# Reshaping a nanobody against chloroplast IF-1

Our target was translation initiation factor IF-1, chloroplastic.

Target sequence: MEKQNLIDMEGVVTESLPNAMFRVCLDNGCQVLTHISGKIRRNYIRILPGDRVKVELSPYDLTKGRITYRLRTKSSNP

Starting nanobody, numbered sequentially along the chain: QVQLVESGGGLVQAGGSLRLSCAASGSLASMNWVGWYRQAPGKQRDFLAVISNRGITYYADSVKGRFTISRDNAKNTAYLQMNSLKVEDTAVYYCAAFRISPGLLSYWGQGTQVTVSS

A model of the two together, with the target as the first chain:
Amino acid sequence: MEKQNLIDMEGVVTESLPNAMFRVCLDNGCQVLTHISGKIRRNYIRILPGDRVKVELSPYDLTKGRITYRLRTKSSNP
Amino acid sequence: QVQLVESGGGLVQAGGSLRLSCAASGSLASMNWVGWYRQAPGKQRDFLAVISNRGITYYADSVKGRFTISRDNAKNTAYLQMNSLKVEDTAVYYCAAFRISPGLLSYWGQGTQVTVSS
Repeated sequence: MEKQNLIDMEGVVTESLPNAMFRVCLDNGCQVLTHISGKIRRNYIRILPGDRVKVELSPYDLTKGRITYRLRTKSSNP
Repeated sequence: QVQLVESGGGLVQAGGSLRLSCAASGSLASMNWVGWYRQAPGKQRDFLAVISNRGITYYADSVKGRFTISRDNAKNTAYLQMNSLKVEDTAVYYCAAFRISPGLLSYWGQGTQVTVSS
């Protein structure tokens, strides 16, 4: 399996959308459409507008992003 | 609809330099990303470099330090400066541009051949 050059970025969620999709404003100012990773889904991590998140972008498909991590602000995860 | 046209390809000796240009028919400044990719015969298309609408750049490990992406909004053009070229850089080089919001739009050029001779 060929290793991908993934682009890791941080951003703030601006909108919750149907089907576990979210609009994120990346720190470079780009708005992107994202979905949550399987890991986030399996661990029941809620993503809400205002959350700071890590987003993965593939340079081979920059039309989509994947939220891989909710950055802690002040909560304790179960 | 945006059209992208690459130019500047050709034959170059190993160790040499080449500058590719990507001219856009529409506003390149409105694109969230502009990038350069290449495809050698019998291989998948490889990522080389992207630049965001705010000038943040990302490079593939294989070209870091040798290739530089830039954009000139006044000329509606993006560039790929390629230095220290190697025979393995031989490929068709493609420019791409992406607008992600609202809607998901991607545009690709037709490609320009770069051939590096030893």

Every structure and binding effect here was computed rather than measured, and any could be mistaken.

## The CDRs around target Cys30, Ile7 and Leu62

We began with p.Asn32Leu + p.Ser101Gln, which was predicted to impair binding. The binder's Asn32, in CDR1, had rested against target Cys30, while Ser101 in CDR3 had no regular partner. Leucine removed a polar amide and glutamine added bulk, but the variant could not be placed reliably, so we kept the starting design as the baseline.

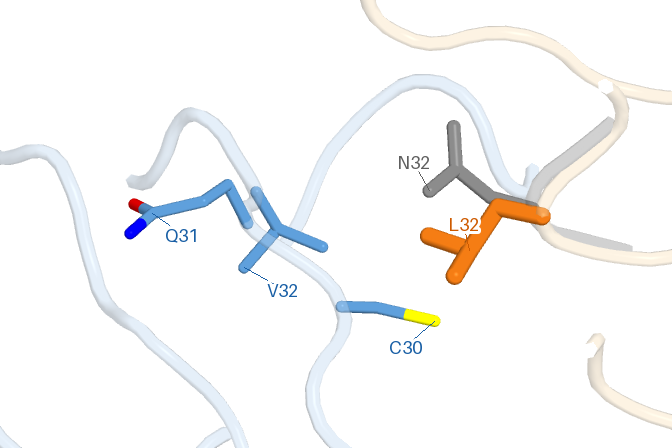
p.Asn32Leu overlaid on the earlier pose near target Cys30, Gln31 and Val32, with the old side chain gray, the new one orange and target residues blue. Here and below, any dashes link polar atoms that lie close in one sampled model; a bond that most other predictions lack is treated as absent in the text.

Step 2, p.Ser52Leu + p.Tyr58Leu + p.Leu104Pro, was expected to reduce affinity. In CDR2, Ser52 had grazed target Asn28 and Cys30, and Tyr58 had covered target Ile7 and Met9. In CDR3, Leu104 had met target Thr63. Crowding at 52, a lost ring or a proline-stiffened loop might each matter, but the new pose was uncertain.

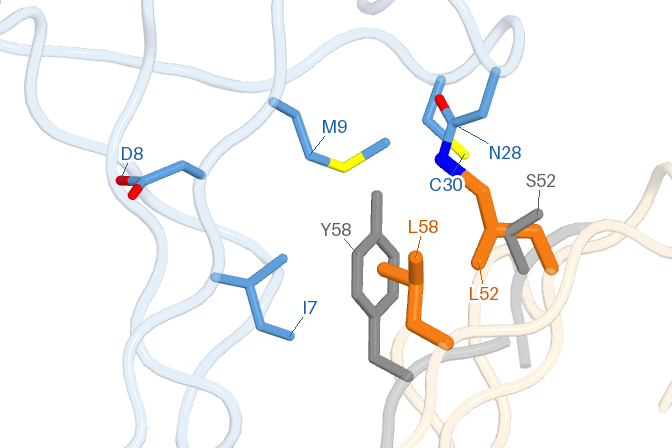
p.Tyr58Leu and p.Ser52Leu with target Ile7, Asp8, Met9, Asn28 and Cys30.

With p.Trp33Ala + p.Val50Arg, predicted affinity was lower. Trp33 in CDR1 had lain against target Met9 and Leu62, and Val50 in CDR2 had brushed target Ile7 and Leu62. No dependable pose emerged, though stripping away a large ring and bringing in a charge plausibly suited this greasy patch poorly.

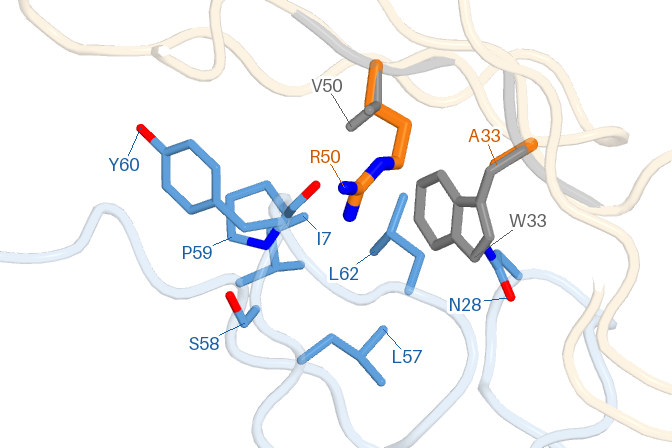
p.Val50Arg and p.Trp33Ala overlaid on the earlier pose near target Ile7, Pro59 and Leu62.

Next came p.Asn32Gln + p.Phe98Pro + p.Leu104Glu, a variant predicted to bind more weakly. It lengthened the amide beside target Cys30, removed the CDR3 ring that leaned on target Leu62, and put an acid by target Thr63. Lost nonpolar cover is one possible explanation, although the new contacts were unresolved.

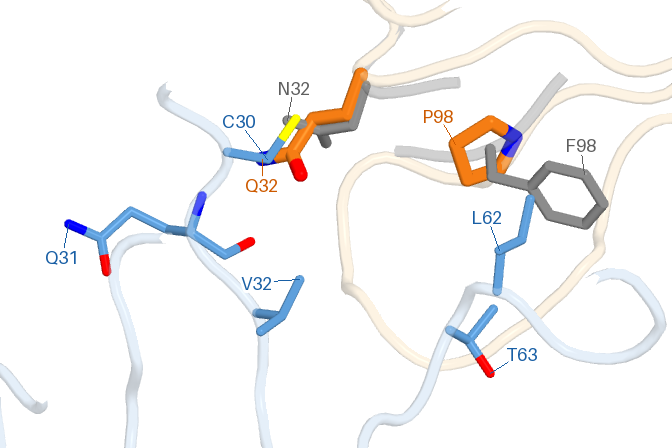
p.Asn32Gln and p.Phe98Pro overlaid on the earlier pose near target Cys30, Leu62 and Thr63.

Step 5 combined p.Val50Pro + p.Tyr58Asn + p.Ser101Gly and was predicted to impair binding. Proline could have distorted the binder's backbone near target Ile7 and Leu62, and asparagine offered target Ile7 and Met9 less surface than tyrosine. Position 101 had no lasting contact to lose. Without a trustworthy pose, these remained guesses.

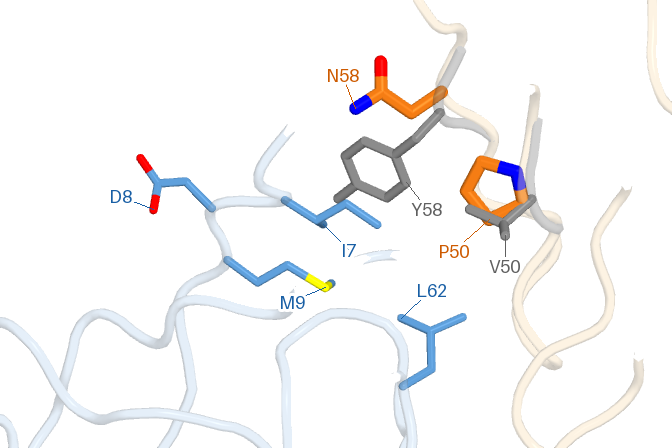
p.Tyr58Asn and p.Val50Pro overlaid on the earlier pose near target Ile7, Met9 and Leu62.

For p.Tyr58Leu + p.Ile100Gly, predicted affinity was essentially unchanged, and the baseline stayed. Tyr58 had covered target Ile7 and Met9, and Ile100 in CDR3 had touched target Leu62 and Thr63. The pose was unsettled, so contacts could not explain why shrinking both cost so little. Evidently, losing Tyr58 did not always carry a net penalty.

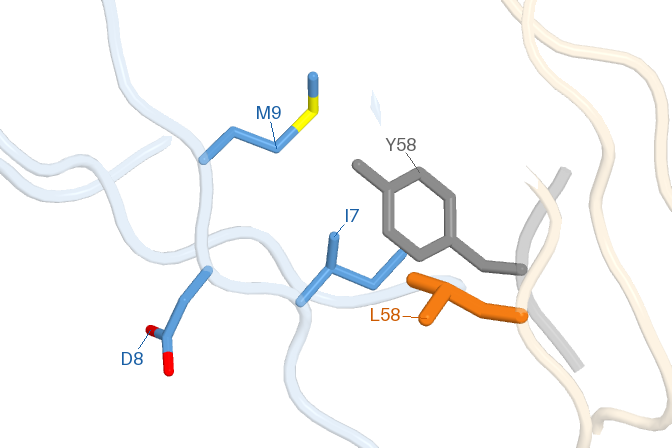
p.Tyr58Leu with target Ile7, Asp8 and Met9.

Step 7, p.Asn32Asp + p.Val50Lys + p.Tyr58Ser, was expected to reduce affinity. It placed an acid by target Cys30, a base by target Ile7 and Leu62, and a small hydroxyl where the ring had been. Burying charges against nonpolar residues is usually costly, and may have been here, though no clear pose confirmed it.

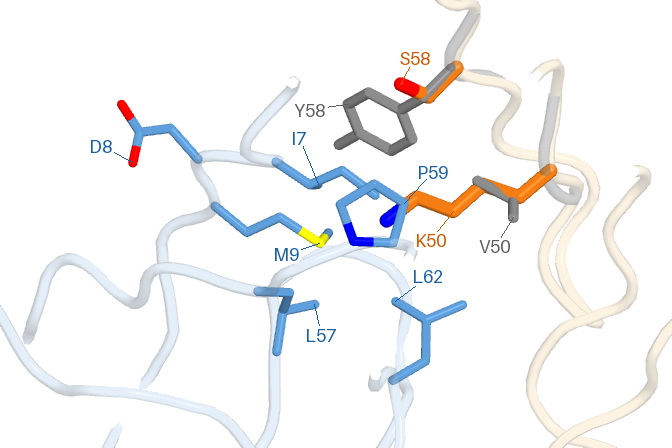
p.Tyr58Ser and p.Val50Lys overlaid on the earlier pose near target Ile7, Met9 and Leu62.

## CDR3 and CDR1 at the target's Leu62–Thr63 loop

We then came to p.Leu104Ser + p.Ser106Asn, which was predicted to improve binding. Leu104 had pressed against target Thr63, whereas serine only skimmed it. Neither residue at 106, also in CDR3, held a steady contact. A small polar residue may have suited the threonine's surroundings, but the contacts did not account for the gain. Both replacements entered the baseline.

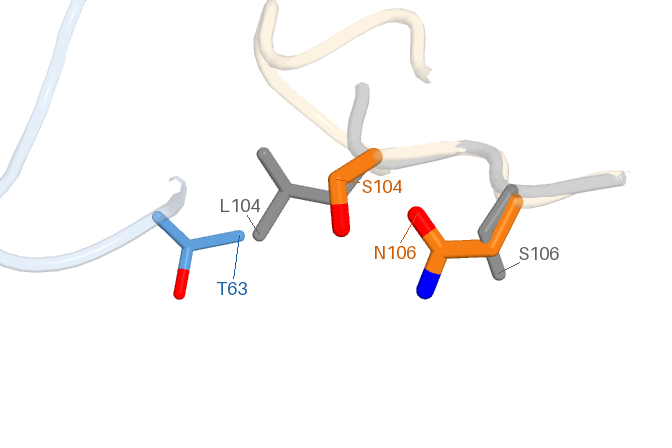
p.Leu104Ser and p.Ser106Asn near target Thr63, with the old binder overlaid on the new pose.

Step 9 was p.Asn32Ile + p.Trp33Gln + p.Phe98Met, and predicted affinity was much lower. Isoleucine replaced the amide beside target Cys30, while both aromatic rings against target Leu62 disappeared. The variant found no convincing placement. Polar glutamine and flexible methionine may together have covered that leucine poorly.

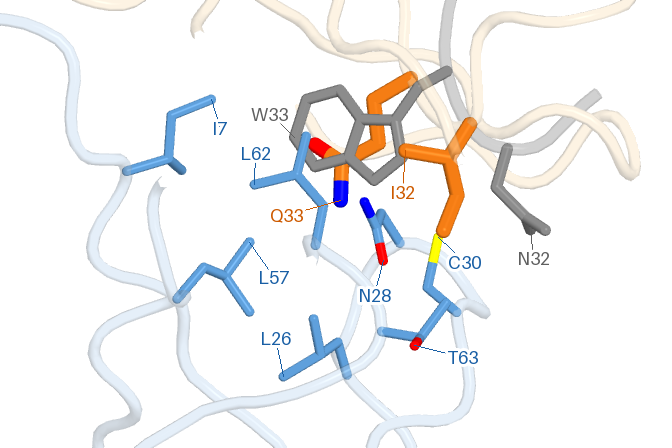
p.Trp33Gln and p.Asn32Ile with target residues including Ile7, Cys30 and Leu62.

## The target's Ile7 strand and Asn28–Val32 stretch

The combination p.Asn32Asp + p.Val50Ala + p.Tyr58Leu was expected to reduce affinity sharply. In this baseline, Tyr58 lay on target Ile7 and hydrogen-bonded to the backbone of target Asp8, which leucine's side chain cannot do. Alanine also shortened the light contact with Ile7, and aspartate brought charge toward target Cys30. The pose was doubtful, and no single cause stood out.

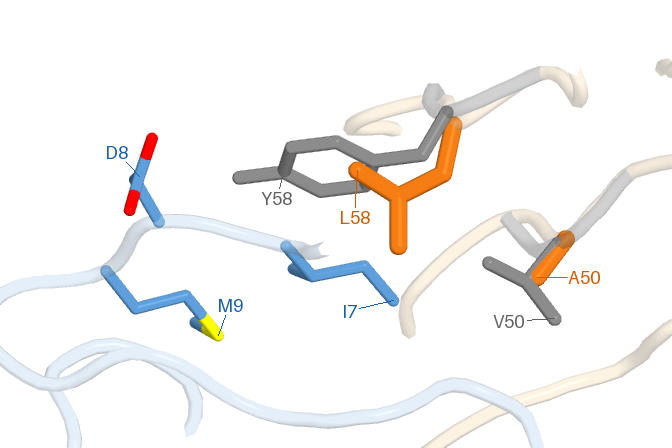
p.Tyr58Leu and p.Val50Ala overlaid on the earlier pose near target Ile7, Asp8 and Met9.

Step 11, p.Asn32Tyr + p.Asn53Glu + p.Arg54Tyr, was predicted to bind far more weakly. In CDR2, Asn53 had hydrogen-bonded to the backbone of target Asn28, and Arg54 had leaned on that residue. Two new rings might have crowded the region around target Asn28 and Cys30, and CDR2 became more negative, but the new arrangement could not be established.

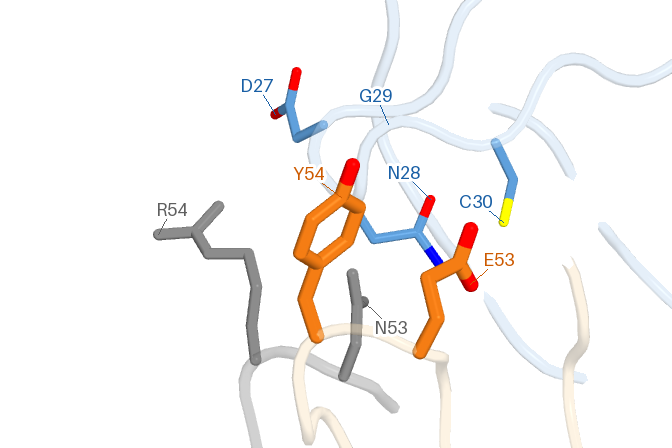
p.Arg54Tyr and p.Asn53Glu with target Asp27, Asn28, Gly29 and Cys30.

Then p.Trp33Met + p.Asn53His + p.Ile100His was expected to enhance affinity, and became the baseline. The pose shifted. Met33 kept target Leu62 but traded Met9 for Cys30. His53 settled on target Gly29 and Cys30, while the binder's Ser52 took over the hydrogen bond to the Asn28 backbone. His100 retained isoleucine's contacts with target Cys30, Leu62 and Thr63, reached Gln31 and Val32, and hydrogen-bonded to the Leu62 backbone.

Elsewhere, the binder's Val50 closed onto target Leu62. Framework Phe47 gained target Ile7, giving up its packing on Asn5 and Pro59 and its backbone bond to Tyr60. Histidine can both pack and hydrogen-bond, which plausibly helped, but the credit belonged to the three replacements together.

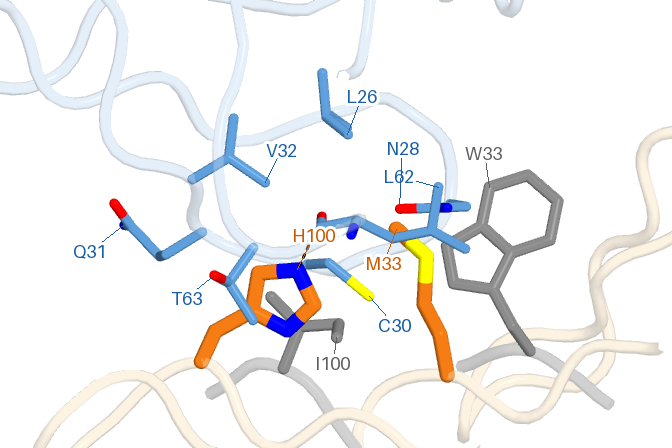
p.Ile100His and p.Trp33Met with target residues including Cys30, Gln31, Val32, Leu62 and Thr63.

For step 13, p.Arg54Gln + p.Phe98Asn + p.His100Tyr, predicted affinity was markedly lower. Arg54 had touched target Gly29, and Phe98 had spanned target Asp61, Leu62 and Thr63. Asparagine offered less nonpolar surface, and the longer tyrosine probably could not reproduce histidine's backbone bond. No reliable pose was available to check either idea.

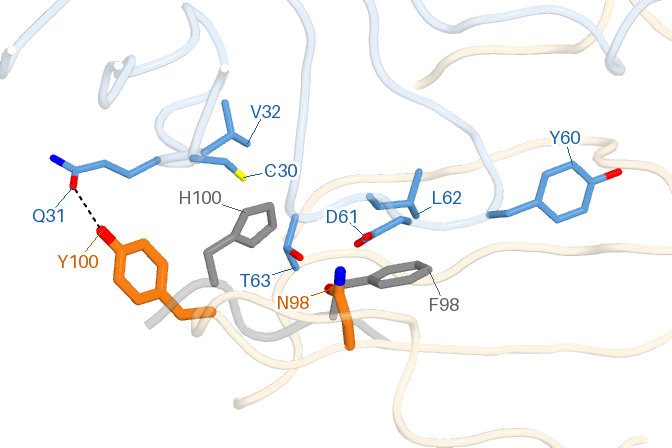
p.His100Tyr and p.Phe98Asn with target Cys30 to Val32 and Tyr60 to Thr63.

Step 14, p.Ser52Leu + p.His53Ser + p.Arg54Leu, was predicted to impair binding severely. It removed the hydroxyl beside the target's Asn28 backbone, the ring on target Gly29 and Cys30, and the long basic side chain at Gly29. Its placement was ambiguous, but CDR2 had probably lost its fit to this turn.

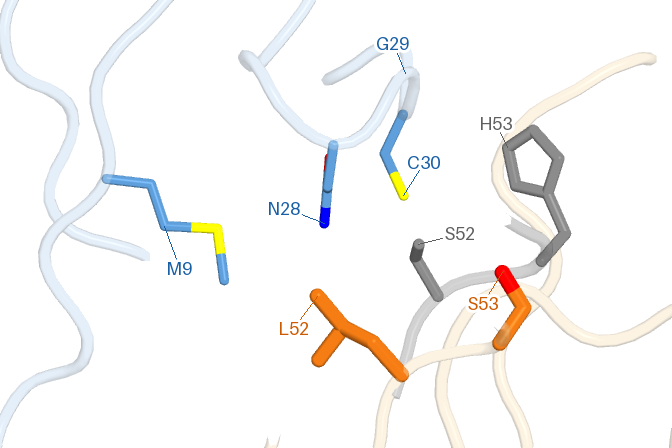
p.Ser52Leu and p.His53Ser with target Met9, Asn28, Gly29 and Cys30.

## The rim and the CDR contacts inside it

With p.Gly55Glu + p.Ser101Gly + p.Leu105Ala, the nanobody was predicted to bind more tightly, and we carried all three forward. Positions 55 in CDR2 and 101 in CDR3 had no persistent partners before or after, and Ala105, like leucine, only grazed target Thr63. The contact changes lay elsewhere. Framework Arg45 met target Tyr60, Phe47 made a backbone hydrogen bond to target Asn5, and Tyr58 packed against target Asp8, while Phe98 left target Thr63. The effect was presumably indirect, perhaps through loop shape.

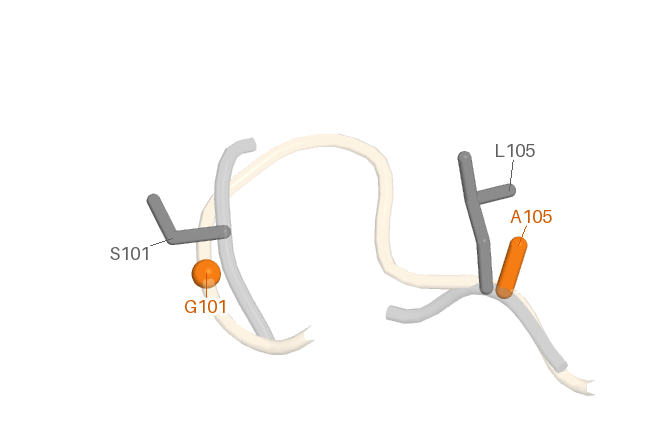
p.Leu105Ala and p.Ser101Gly, with no target residue near enough to be drawn.

Step 16, p.His53Met + p.Tyr58Phe, was expected to reduce affinity. Methionine did not maintain histidine's contacts with target Gly29 and Cys30. Phenylalanine still covered target Ile7 and Met9 but, lacking the hydroxyl, lost the hydrogen bonds to the target's Leu6 and Asp8 backbone, along with the packing on Asp8. The binder's Arg45 also left target Tyr60, and Phe47 lost its bond to target Asn5. Either replacement could have been responsible.

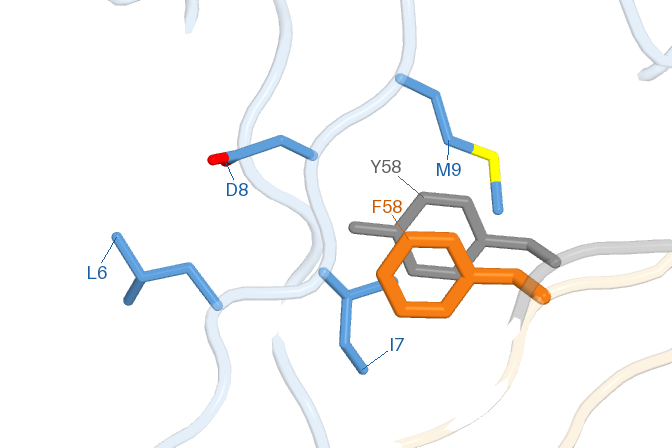
p.Tyr58Phe with target Leu6, Ile7, Asp8 and Met9.

After p.Asn32Thr + p.Ser52Arg + p.Ser104Phe, predicted affinity was far lower. Asn32 by now only brushed target Cys30, but Ser52 was bonded to the target's Asn28 backbone and Ser104 sat against target Thr63. Large side chains may not have fitted where those serines lay, though the pose remained undetermined.

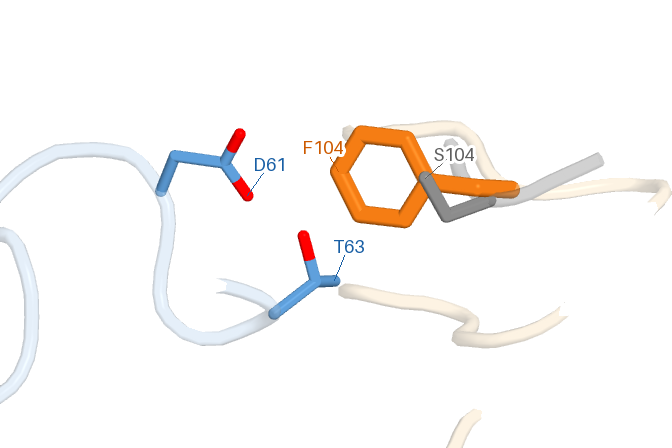
p.Ser104Phe overlaid on the earlier pose near target Asp61 and Thr63.

Step 18, p.Met33Phe + p.His100Gly + p.Ser104Leu, was predicted to bind much more weakly. It put a rigid ring by target Cys30 and Leu62, restored leucine beside target Thr63, and deleted the histidine that bridged target Cys30, Val32, Leu62 and Thr63. Glycine at 100 had been tolerated in step 6, but there it displaced isoleucine, with different neighbors. Histidine may have been more to lose, although no firm pose showed this.

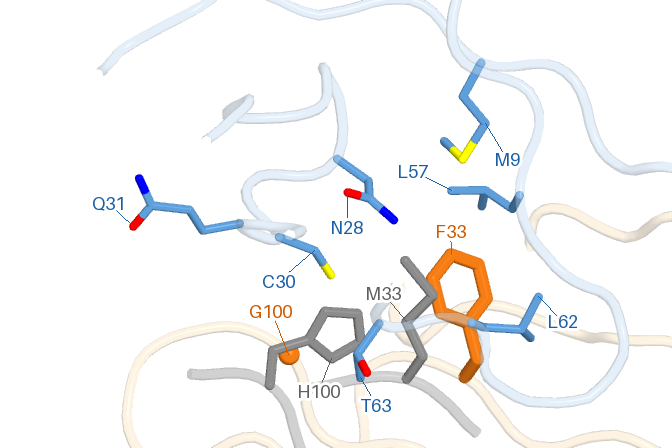
p.Met33Phe and p.His100Gly with target residues including Met9, Cys30, Leu62 and Thr63.

## The whole interface

The best design came from step 15 and combined the replacements of steps 8, 12 and 15. Its interface was modelled with confidence, and its predicted affinity was far higher than that of the start.

Final nanobody: QVQLVESGGGLVQAGGSLRLSCAASGSLASMNMVGWYRQAPGKQRDFLAVISHREITYYADSVKGRFTISRDNAKNTAYLQMNSLKVEDTAVYYCAAFRHGPGSANYWGQGTQVTVSS

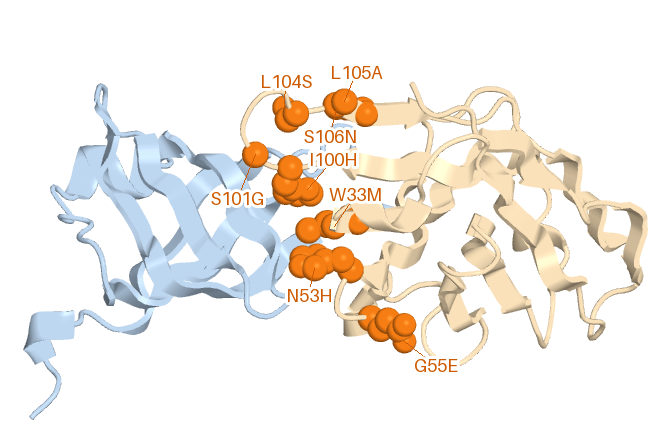
The final complex, with the target pale blue, the binder pale orange and side chains that differ from the start as orange spheres.

So what did this target want? The predictions favored nonpolar cover for its Leu62, supplied by the binder's Met33, Val50 and Phe98, together with side chains that could reach its backbone. His100 bonded to target Leu62 while packing on Cys30 and Val32. Small, polar Ser52 bonded to target Asn28, and the neighboring His53 ring lay on Gly29 and Cys30. Tyr58 offered a ring to target Ile7 and Met9 and a hydroxyl to the backbone of Leu6 and Asp8. Near target Thr63, the favored designs carried small residues at 104 and 105.

The framework contributed too. Tyr37 held target Pro59, Arg45 and Trp108 met target Tyr60, and Phe47 engaged target Asn5 and Ile7. Lys43 formed a salt bridge with target Glu2, although the binder's Asp46 placed a like charge nearby.

The predictions disfavored combinations with charge or proline at 50, bulk at 52, loss of the ring at 98, or replacement of Asn32 or Arg54. Since every step changed several residues at once, these were patterns across variants, and none isolated the effect of a single side chain.